Student: The target is an ESAT-6-like protein from Erysipelotrichaceae, and the site is a helical surface where greasy side chains lie among acids, bases and amides. How can a nanobody cover the hydrophobic parts while still giving the polar groups partners?

The target sequence: MRSIAVEPEQLEASAARIEEHNQDYSRAYAQLFDAVDTMKAGWQGKDNTAFSTQISKFQTDFREMSVLCSQYAEFLRNSAKSYRQMQEDLASQAANLAQ

The starting nanobody: QVQLVESGGGLVQAGGSLTLSCVASGRTDDLFLMGWFRQAPGKEREFVAAIYLGVDYTNYADSVKGRFTISRDDAKNTVYLQMNSLKPEETAVYYCAASEQLLGRKRAESYDYWGQGTQVTVSS

Predicted complex (target, then binder):
């Protein structure tokens, strides 16, 4: 199939895939931080504090990536909505011309 | 900036079941964790269960594994604690808590927001 047009359903499918991957990413982060919490129970002193501080900084990076993925998925869904509206407007114009 | 309201507590006989609910409102977008803690009279507040928001990843205290289930309804900003096969020693005030941090899920000190608590009483 040769196409230069984007169907709204393709945009919505891409948004759903991005959201699914973002969930997998978030699960991996949850598992990482769970492992860190478990390791901290057996790890004491200055090295534990320094390690915990470093890992906590990654929390910010995790949130930023997750937010960007969610924003991009929302952009794709909004684009699909706009495209459907344009299709409806064109259909209405065609119906009016047939009258 | 986040408010938590618990409900569902009450009196139940040993072996019975209860479901606790916690509704979160306000600026909930920054939350990573929600969980349940409990405090029996004369004891310190202890961890019961937690769920990572946005994913299907949960943790339980060993004493409740297999009997309690934490779940969420994102559309309602609500977290549930289904408690089955309740024991008299599980009589306590149950608190909902929420955190903007991923670390320290089992430590009360790591949670930023707390509900007022709901009493659960398990009679013999």
């Amino acid at each position: 199939m040769r196409s230069i047009a984007v169907e709204p359903e393709q945009l919505e499918a891409s948004a759903a895939r991005i959201e699914e991957h973002n969930q997998d990413y978030s699960r991996a982060y949850a598992q990482l931080f769970d492992a860190v919490d478990t390791m901290k129970a057996g790890w004491q002193g200055k090295d534990n504090t320094a390690f915990s501080t470093q890992i906590s900084k990654f929390q910010t990076d995790f949130r930023e990536m997750s937010v960007l993925c969610s924003q991009y998925a929302e952009f794709l869904r909004n684009s699909a909505k706009s495209y459907r509206q344009m299709q409806e407007d064109l259909a209405s114009q065609a119906a009016n011309l047939a009258q | 900036q986040v408010q938590l309201v618990e409900s569902g507590g009450g009196l139940v006989q040993a072996g019975g079941s209860l479901t606790l609910s916690c509704v979160a409102s306000g600026r909930t977008d920054d939350l990573f964790l929600m969980g349940w803690f409990r405090q029996a009279p004369g004891k310190e507040r202890e961890f019961v269960a937690a769920i990572y928001l946005g994913v299907d990843y949960t943790n339980y205290a060993d004493s409740v594994k297999g009997r309690f289930t934490i779940s969420r309804d994102d559309a309602k900003n609500t977290v549930y604690l289904q408690m089955n096969s309740l024991k008299p020693e599980e009589t306590a005030v149950y608190y909902c808590a929420a955190s903007e941090q991923l670390l320290g899920r089992k430590r009360a000190e790591s949670y930023d927001y707390w509900g007022q608590g709901t009493q659960v009483t398990v009679s013999s």

Tutor: We can compare each mutant with the working design, meaning the best so far. Every structure and outcome here is computed, not measured. Numbering runs sequentially along each chain, without an antibody scheme.

Student: Is this binder improved by D30E/L102R?

Tutor: It appears not; predicted binding worsens. In the starting binder, Asp30 of CDR1 makes a salt bridge and a backbone hydrogen bond with target Arg63. Leu102 of CDR3 rests against target Phe33 and Gln59, with a backbone hydrogen bond to the latter. The mutant cannot be placed reliably. A charged arginine probably suits that aromatic neighbour poorly, though either substitution could be responsible.

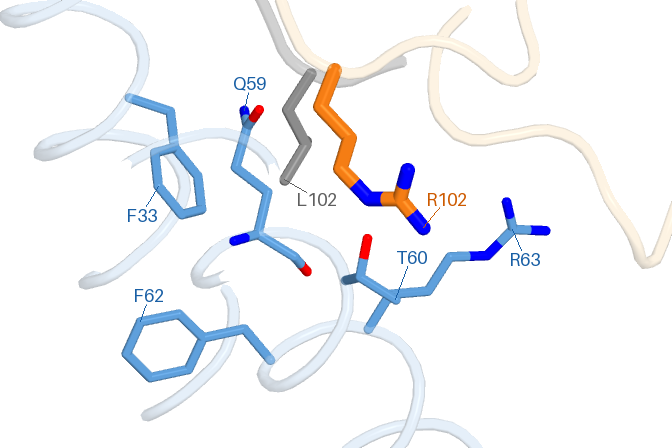
Binder substitution L102R near target Phe33, Gln59 and Arg63, with the old side chain gray, the new one orange and target residues blue. The close-ups each come from a single predicted structure, whose polar contacts are dashed; the text follows the consensus of the predictions, so the two can differ.

Student: Verdict on D30S?

Tutor: Predicted to be neutral, so the working design stays. Serine cannot make the salt bridge that binder Asp30 has with target Arg63, which suggests that this pairing contributes little. The mutant's own contacts are uncertain.

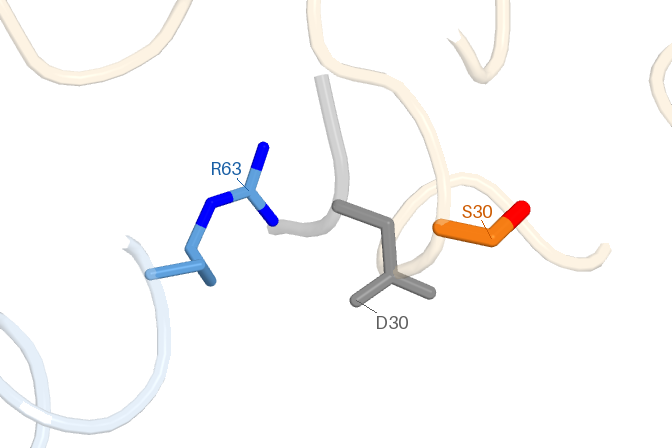
Binder substitution D30S beside target Arg63.

Student: Does the D56F/L102F mutant hold on to the target more tightly?

Tutor: Seemingly not; its modelled grip loosens. Binder Asp56, in CDR2, only grazes target Arg27, while binder Leu102 sits against target Phe33 and Gln59. There is no trustworthy picture of the new rings. Phenylalanine keeps position 102 hydrophobic but may be too bulky, and losing the charge at 56 may matter too.

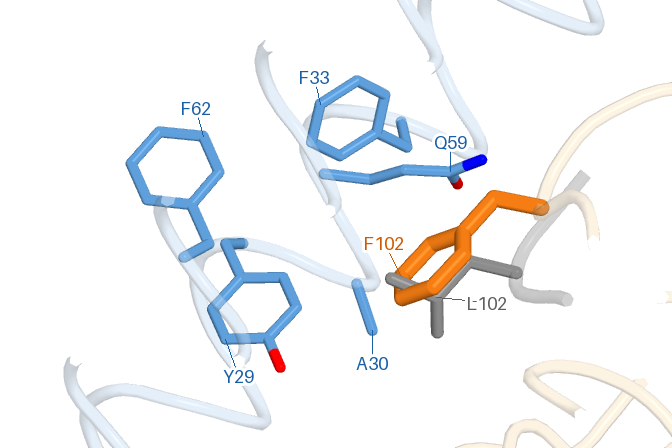
Binder substitution L102F with target Tyr29, Phe33 and Gln59.

Student: Does L103R do anything to binding at all?

Tutor: Yes, it is predicted to weaken it. Binder Leu103, in CDR3, nestles among target Phe33, Val36, Asp37 and Ile55. Arginine could in principle pair with that aspartate, but no dependable arrangement emerges. The likely cost is putting a charge into a mostly hydrophobic patch.

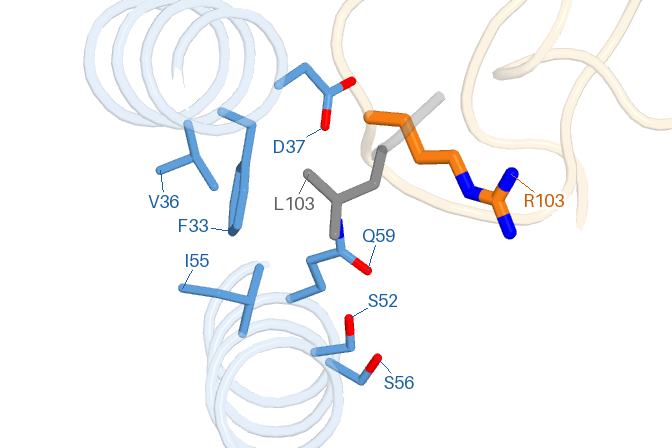
Binder substitution L103R among target Phe33, Val36, Asp37 and Ile55.

Student: Would the Y52S/L102F mutant bind less well than the working design?

Tutor: Yes, less well, by prediction. Binder Tyr52, in CDR2, covers target Ala30, which a small serine would struggle to do. Binder Leu102 is again replaced beside target Phe33 and Gln59. The new contacts are unresolved. Both mutants containing L102F fare worse, which casts suspicion on it without isolating it.

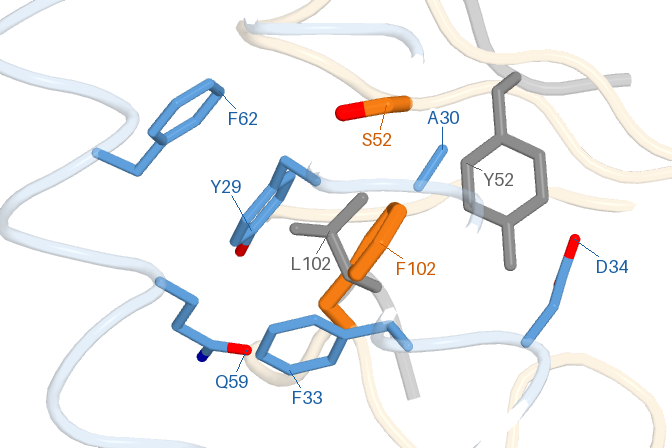
Binder substitutions Y52S/L102F with target Ala30, Phe33, Asp34 and Gln59.

Student: Does binding survive F32Y/G104D intact?

Tutor: Yes, and it is predicted to improve, so this becomes the working design. In CDR1, binder Tyr32 lies against target Gln59 and Arg63 as phenylalanine does, while adding a hydroxyl in polar surroundings. In CDR3, binder Asp104 keeps glycine's backbone hydrogen bond to target Asp37 and adds a salt bridge to target Lys40, despite bringing a like charge near Asp37.

Elsewhere, binder Asn59 gains a hydrogen bond to target Asp34, binder Leu103 reaches target Ser52, and binder Asp30 loses its backbone bond to target Arg63. The new salt bridge is a plausible contributor, but the two substitutions share the credit.

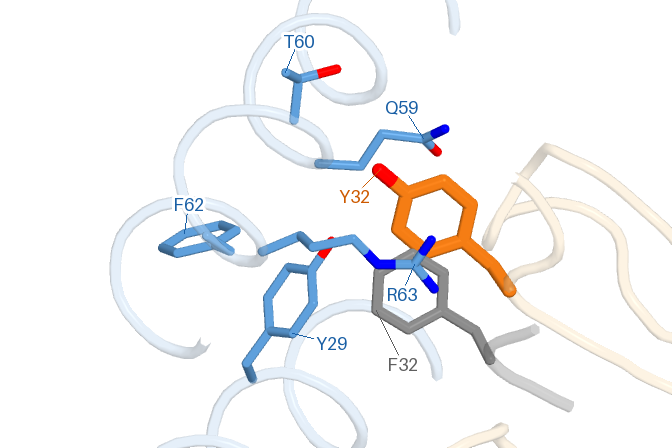
Binder substitution F32Y near target Gln59, Thr60 and Arg63.

Student: Is the binder improved by D30N?

Tutor: It appears not; predicted binding hardly changes, and the working design keeps Asp30. That residue now only brushes target Arg63, and so does asparagine. As with serine, the charge here seems dispensable.

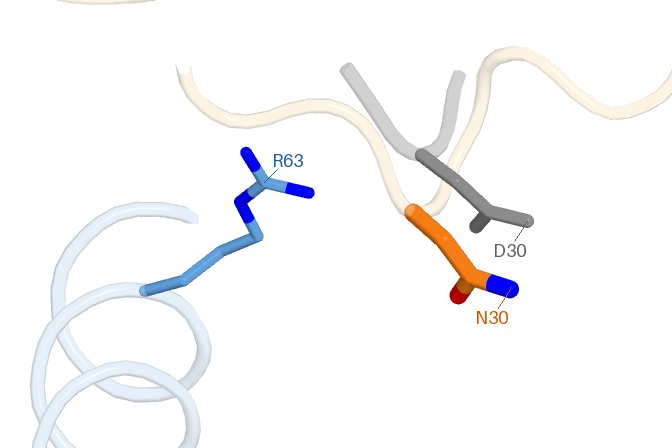
Binder substitution D30N beside target Arg63.

Student: What is the verdict on R105Y?

Tutor: Detrimental, in the prediction. Binder Arg105, in CDR3, lies against target Asp34 and Asp37 and forms salt bridges with both. Where tyrosine would settle is unclear, but it has no positive charge to offer these acids, which probably explains the loss.

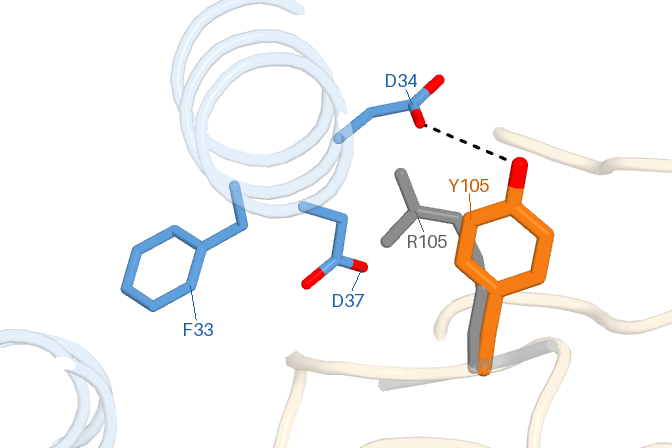
Binder substitution R105Y with target Phe33, Asp34 and Asp37.

Student: Does the Q101N/L102I mutant hold the target more tightly?

Tutor: Seemingly yes, as modelled, and both substitutions are carried forward. Binder Gln101, in CDR3, only skims target Gln59, and asparagine skims both that residue and target Ser56. Binder Ile102 keeps leucine's packing with target Phe33 and Gln59 and the backbone bond to Gln59, but drops a contact that the working design has with target Tyr29.

Meanwhile, binder Leu53 gains a backbone hydrogen bond to target Arg63, binder Leu103 meets target Ser56, and binder Arg105 loses its packing with target Asp34. A shorter amide and a differently branched hydrophobe may let the loops seat better, though their effects cannot be separated.

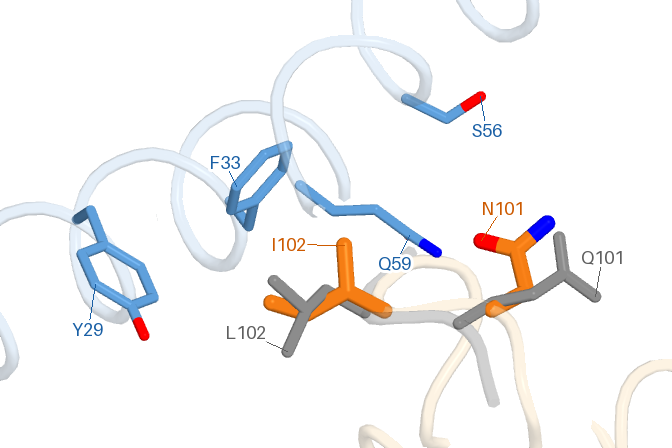
Binder substitutions Q101N/L102I with target Tyr29, Phe33, Ser56 and Gln59.

Student: Does L31E/L53Y affect binding at all?

Tutor: Yes, it weakens predicted binding greatly. Binder Leu31 in CDR1 and Leu53 in CDR2 both make backbone hydrogen bonds to target Arg63, and the mutant has no convincing placement. Such bonds do not require leucine, so the contacts alone don't explain this. Perhaps one or both side chains hold the loops in shape.

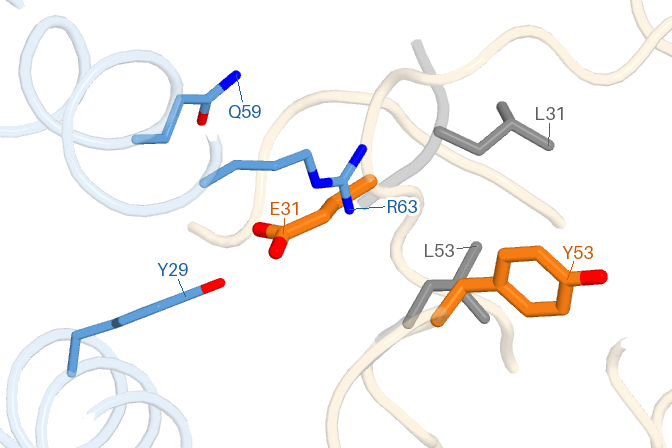
Binder substitutions L31E/L53Y, laid onto the earlier design's pose, with target Tyr29, Gln59 and Arg63.

Student: Would V55T bind less well than the working design?

Tutor: No, it is expected to bind better, and it is kept. Binder Val55, in CDR2, touches target Ser26 and Tyr29. Threonine retains both and adds target Ala30. It has nearly valine's shape with a hydroxyl replacing a methyl, which may suit this partly polar spot, although no new hydrogen bond appears.

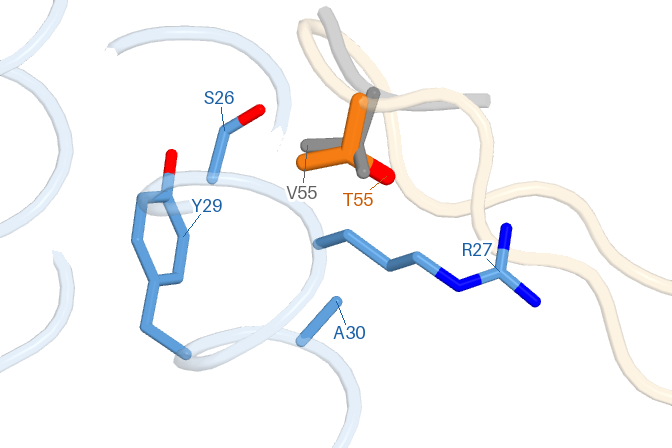
Binder substitution V55T with target Ser26, Tyr29 and Ala30.

Student: Does binding come through N59L intact?

Tutor: No, it weakens sharply in the prediction. Binder Asn59, in CDR2, hydrogen-bonds to target Asp34. Leucine's side chain cannot do that, and its position is uncertain. The missing bond need not be the cause, since a larger greasy group beside a carboxylate could be unfavorable in itself.

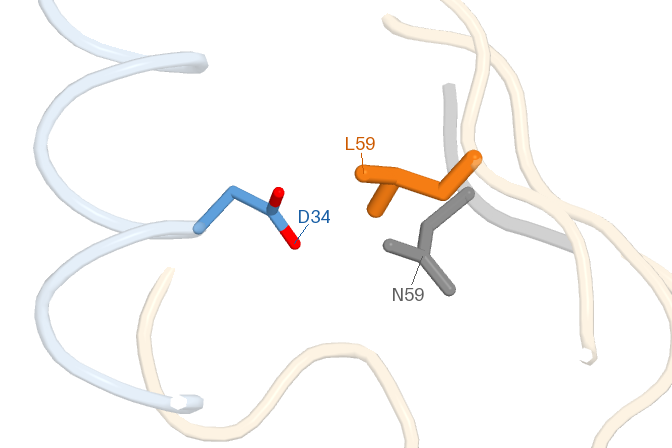
Binder substitution N59L beside target Asp34.

Student: Does Y57N improve the binder?

Tutor: It appears not; computed binding is far worse. Binder Tyr57, in CDR2, spreads across target Arg27, Ala30, Gln31 and Asp34, and hydrogen-bonds to Asp34. The mutant yields no reliable complex. Asparagine can form hydrogen bonds too, but presumably lacks the reach and broad face needed to cover this stretch of helix.

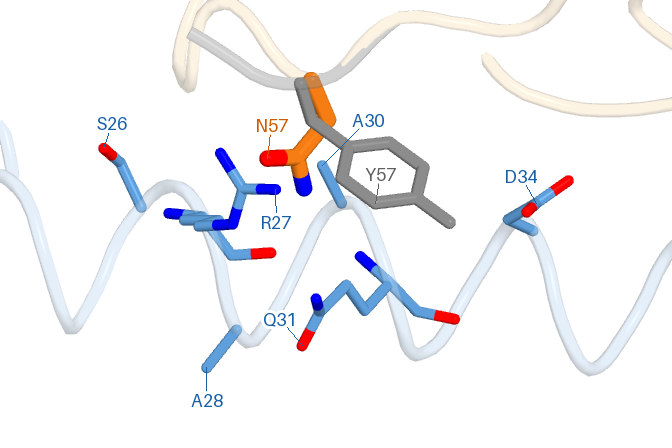
Binder substitution Y57N, laid onto the earlier design's pose, with target Arg27, Ala30, Gln31 and Asp34.

Student: Verdict on Y32W/G54D?

Tutor: Strongly detrimental, by prediction. Binder Trp32 keeps tyrosine's packing with target Gln59 and Arg63 and adds target Tyr29. Binder Gly54, in CDR2, scarcely meets target Ser26, whereas aspartate hydrogen-bonds to target Tyr29 and forms a salt bridge with Arg63. Binder Thr55 also reaches target Arg27.

Against that, binder Leu53 loses its backbone bond to target Arg63, and binder Asp56 loses a salt bridge that it has by now formed with target Arg27. The new acid may draw Arg63 from its partner, or the larger ring or loss of glycine may strain a loop. Added contacts do not guarantee a better design.

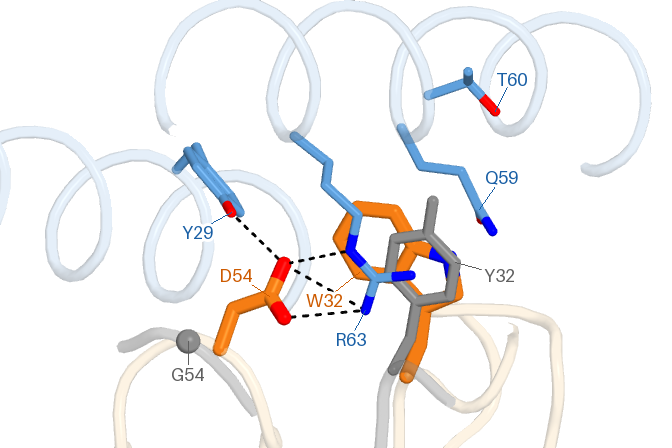
Binder substitutions Y32W/G54D with target Tyr29, Gln59, Thr60 and Arg63.

Student: Does the N59P mutant hold on more tightly?

Tutor: Seemingly yes; predicted binding improves, and it becomes the working design. Binder Pro59 gives up asparagine's hydrogen bond and makes only glancing contact with target Asp34. Binder Arg105 regains packing with Asp34 but loses its salt bridge and backbone bond to target Asp37.

These contacts don't account for the gain. Leucine and proline both remove the hydrogen bond, with opposite outcomes, so that bond seems inessential. Proline's compact ring may fit where leucine does not, or may steady the backbone.

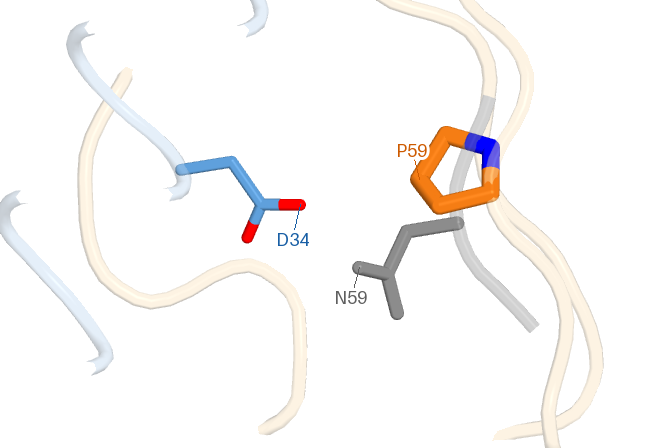
Binder substitution N59P beside target Asp34.

Student: Does Y32N do anything to binding?

Tutor: Yes, it is predicted to weaken it severely. Binder Tyr32 leans on target Gln59 and Arg63 and, in the working design, also hydrogen-bonds to target Thr60. Asparagine's contacts cannot be established, but it is probably too short to supply both the packing and that bond.

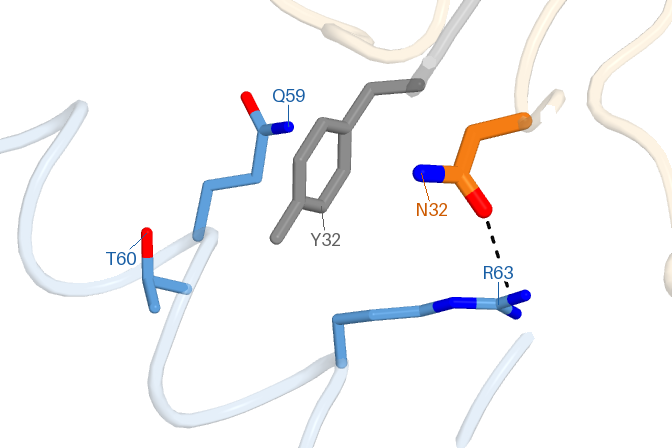
Binder substitution Y32N with target Gln59, Thr60 and Arg63.

Student: Which design comes out best overall?

Tutor: The one carrying F32Y/V55T/N59P/Q101N/L102I/G104D. It is predicted to bind far better than the start, and its interface is modelled with confidence.

Its sequence: QVQLVESGGGLVQAGGSLTLSCVASGRTDDLYLMGWFRQAPGKEREFVAAIYLGTDYTPYADSVKGRFTISRDDAKNTVYLQMNSLKPEETAVYYCAASENILDRKRAESYDYWGQGTQVTVSS

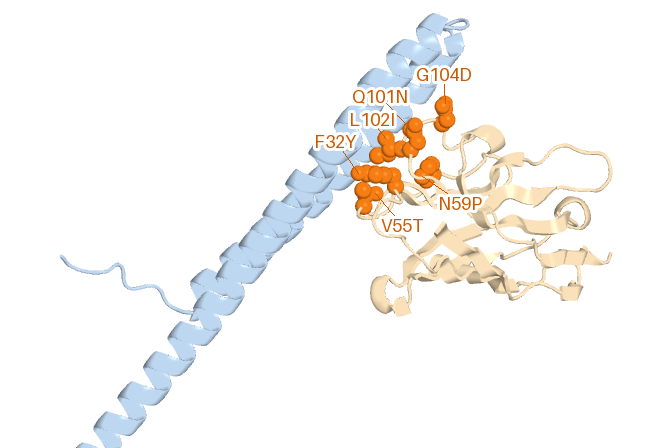
The whole final complex, with the target pale blue, the binder pale orange and side chains that differ from the start as orange spheres.

Student: So what does this target want from a binder?

Tutor: The predictions favor aliphatic side chains over target Phe33 and its neighbours: leucine at binder 103, and isoleucine at 102, which arrives together with Asn101. Beside them they favor complementary charges, with binder Arg105 facing target Asp34 and, on evidence from a paired substitution, binder Asp104 facing target Lys40.

They also favor tyrosines that both pack and hydrogen-bond: binder Tyr57 along the target helix from Ala30 to Asp34, and binder Tyr32 across target Gln59, Thr60 and Arg63. Compact residues suit binder 55 and 59, namely threonine and proline. Target Arg63 is held by backbone bonds from binder Asp29, Leu31 and Leu53, so those loop shapes look worth preserving, while binder position 30 tolerates serine or asparagine.

In the binder, the predictions disfavor arginine at 103, tyrosine at 105, leucine at 59, and shrinking Tyr32 or Tyr57 to asparagine. They also count against L31E/L53Y and Y32W/G54D as pairs and, less certainly because neither appears alone, against arginine or phenylalanine at 102.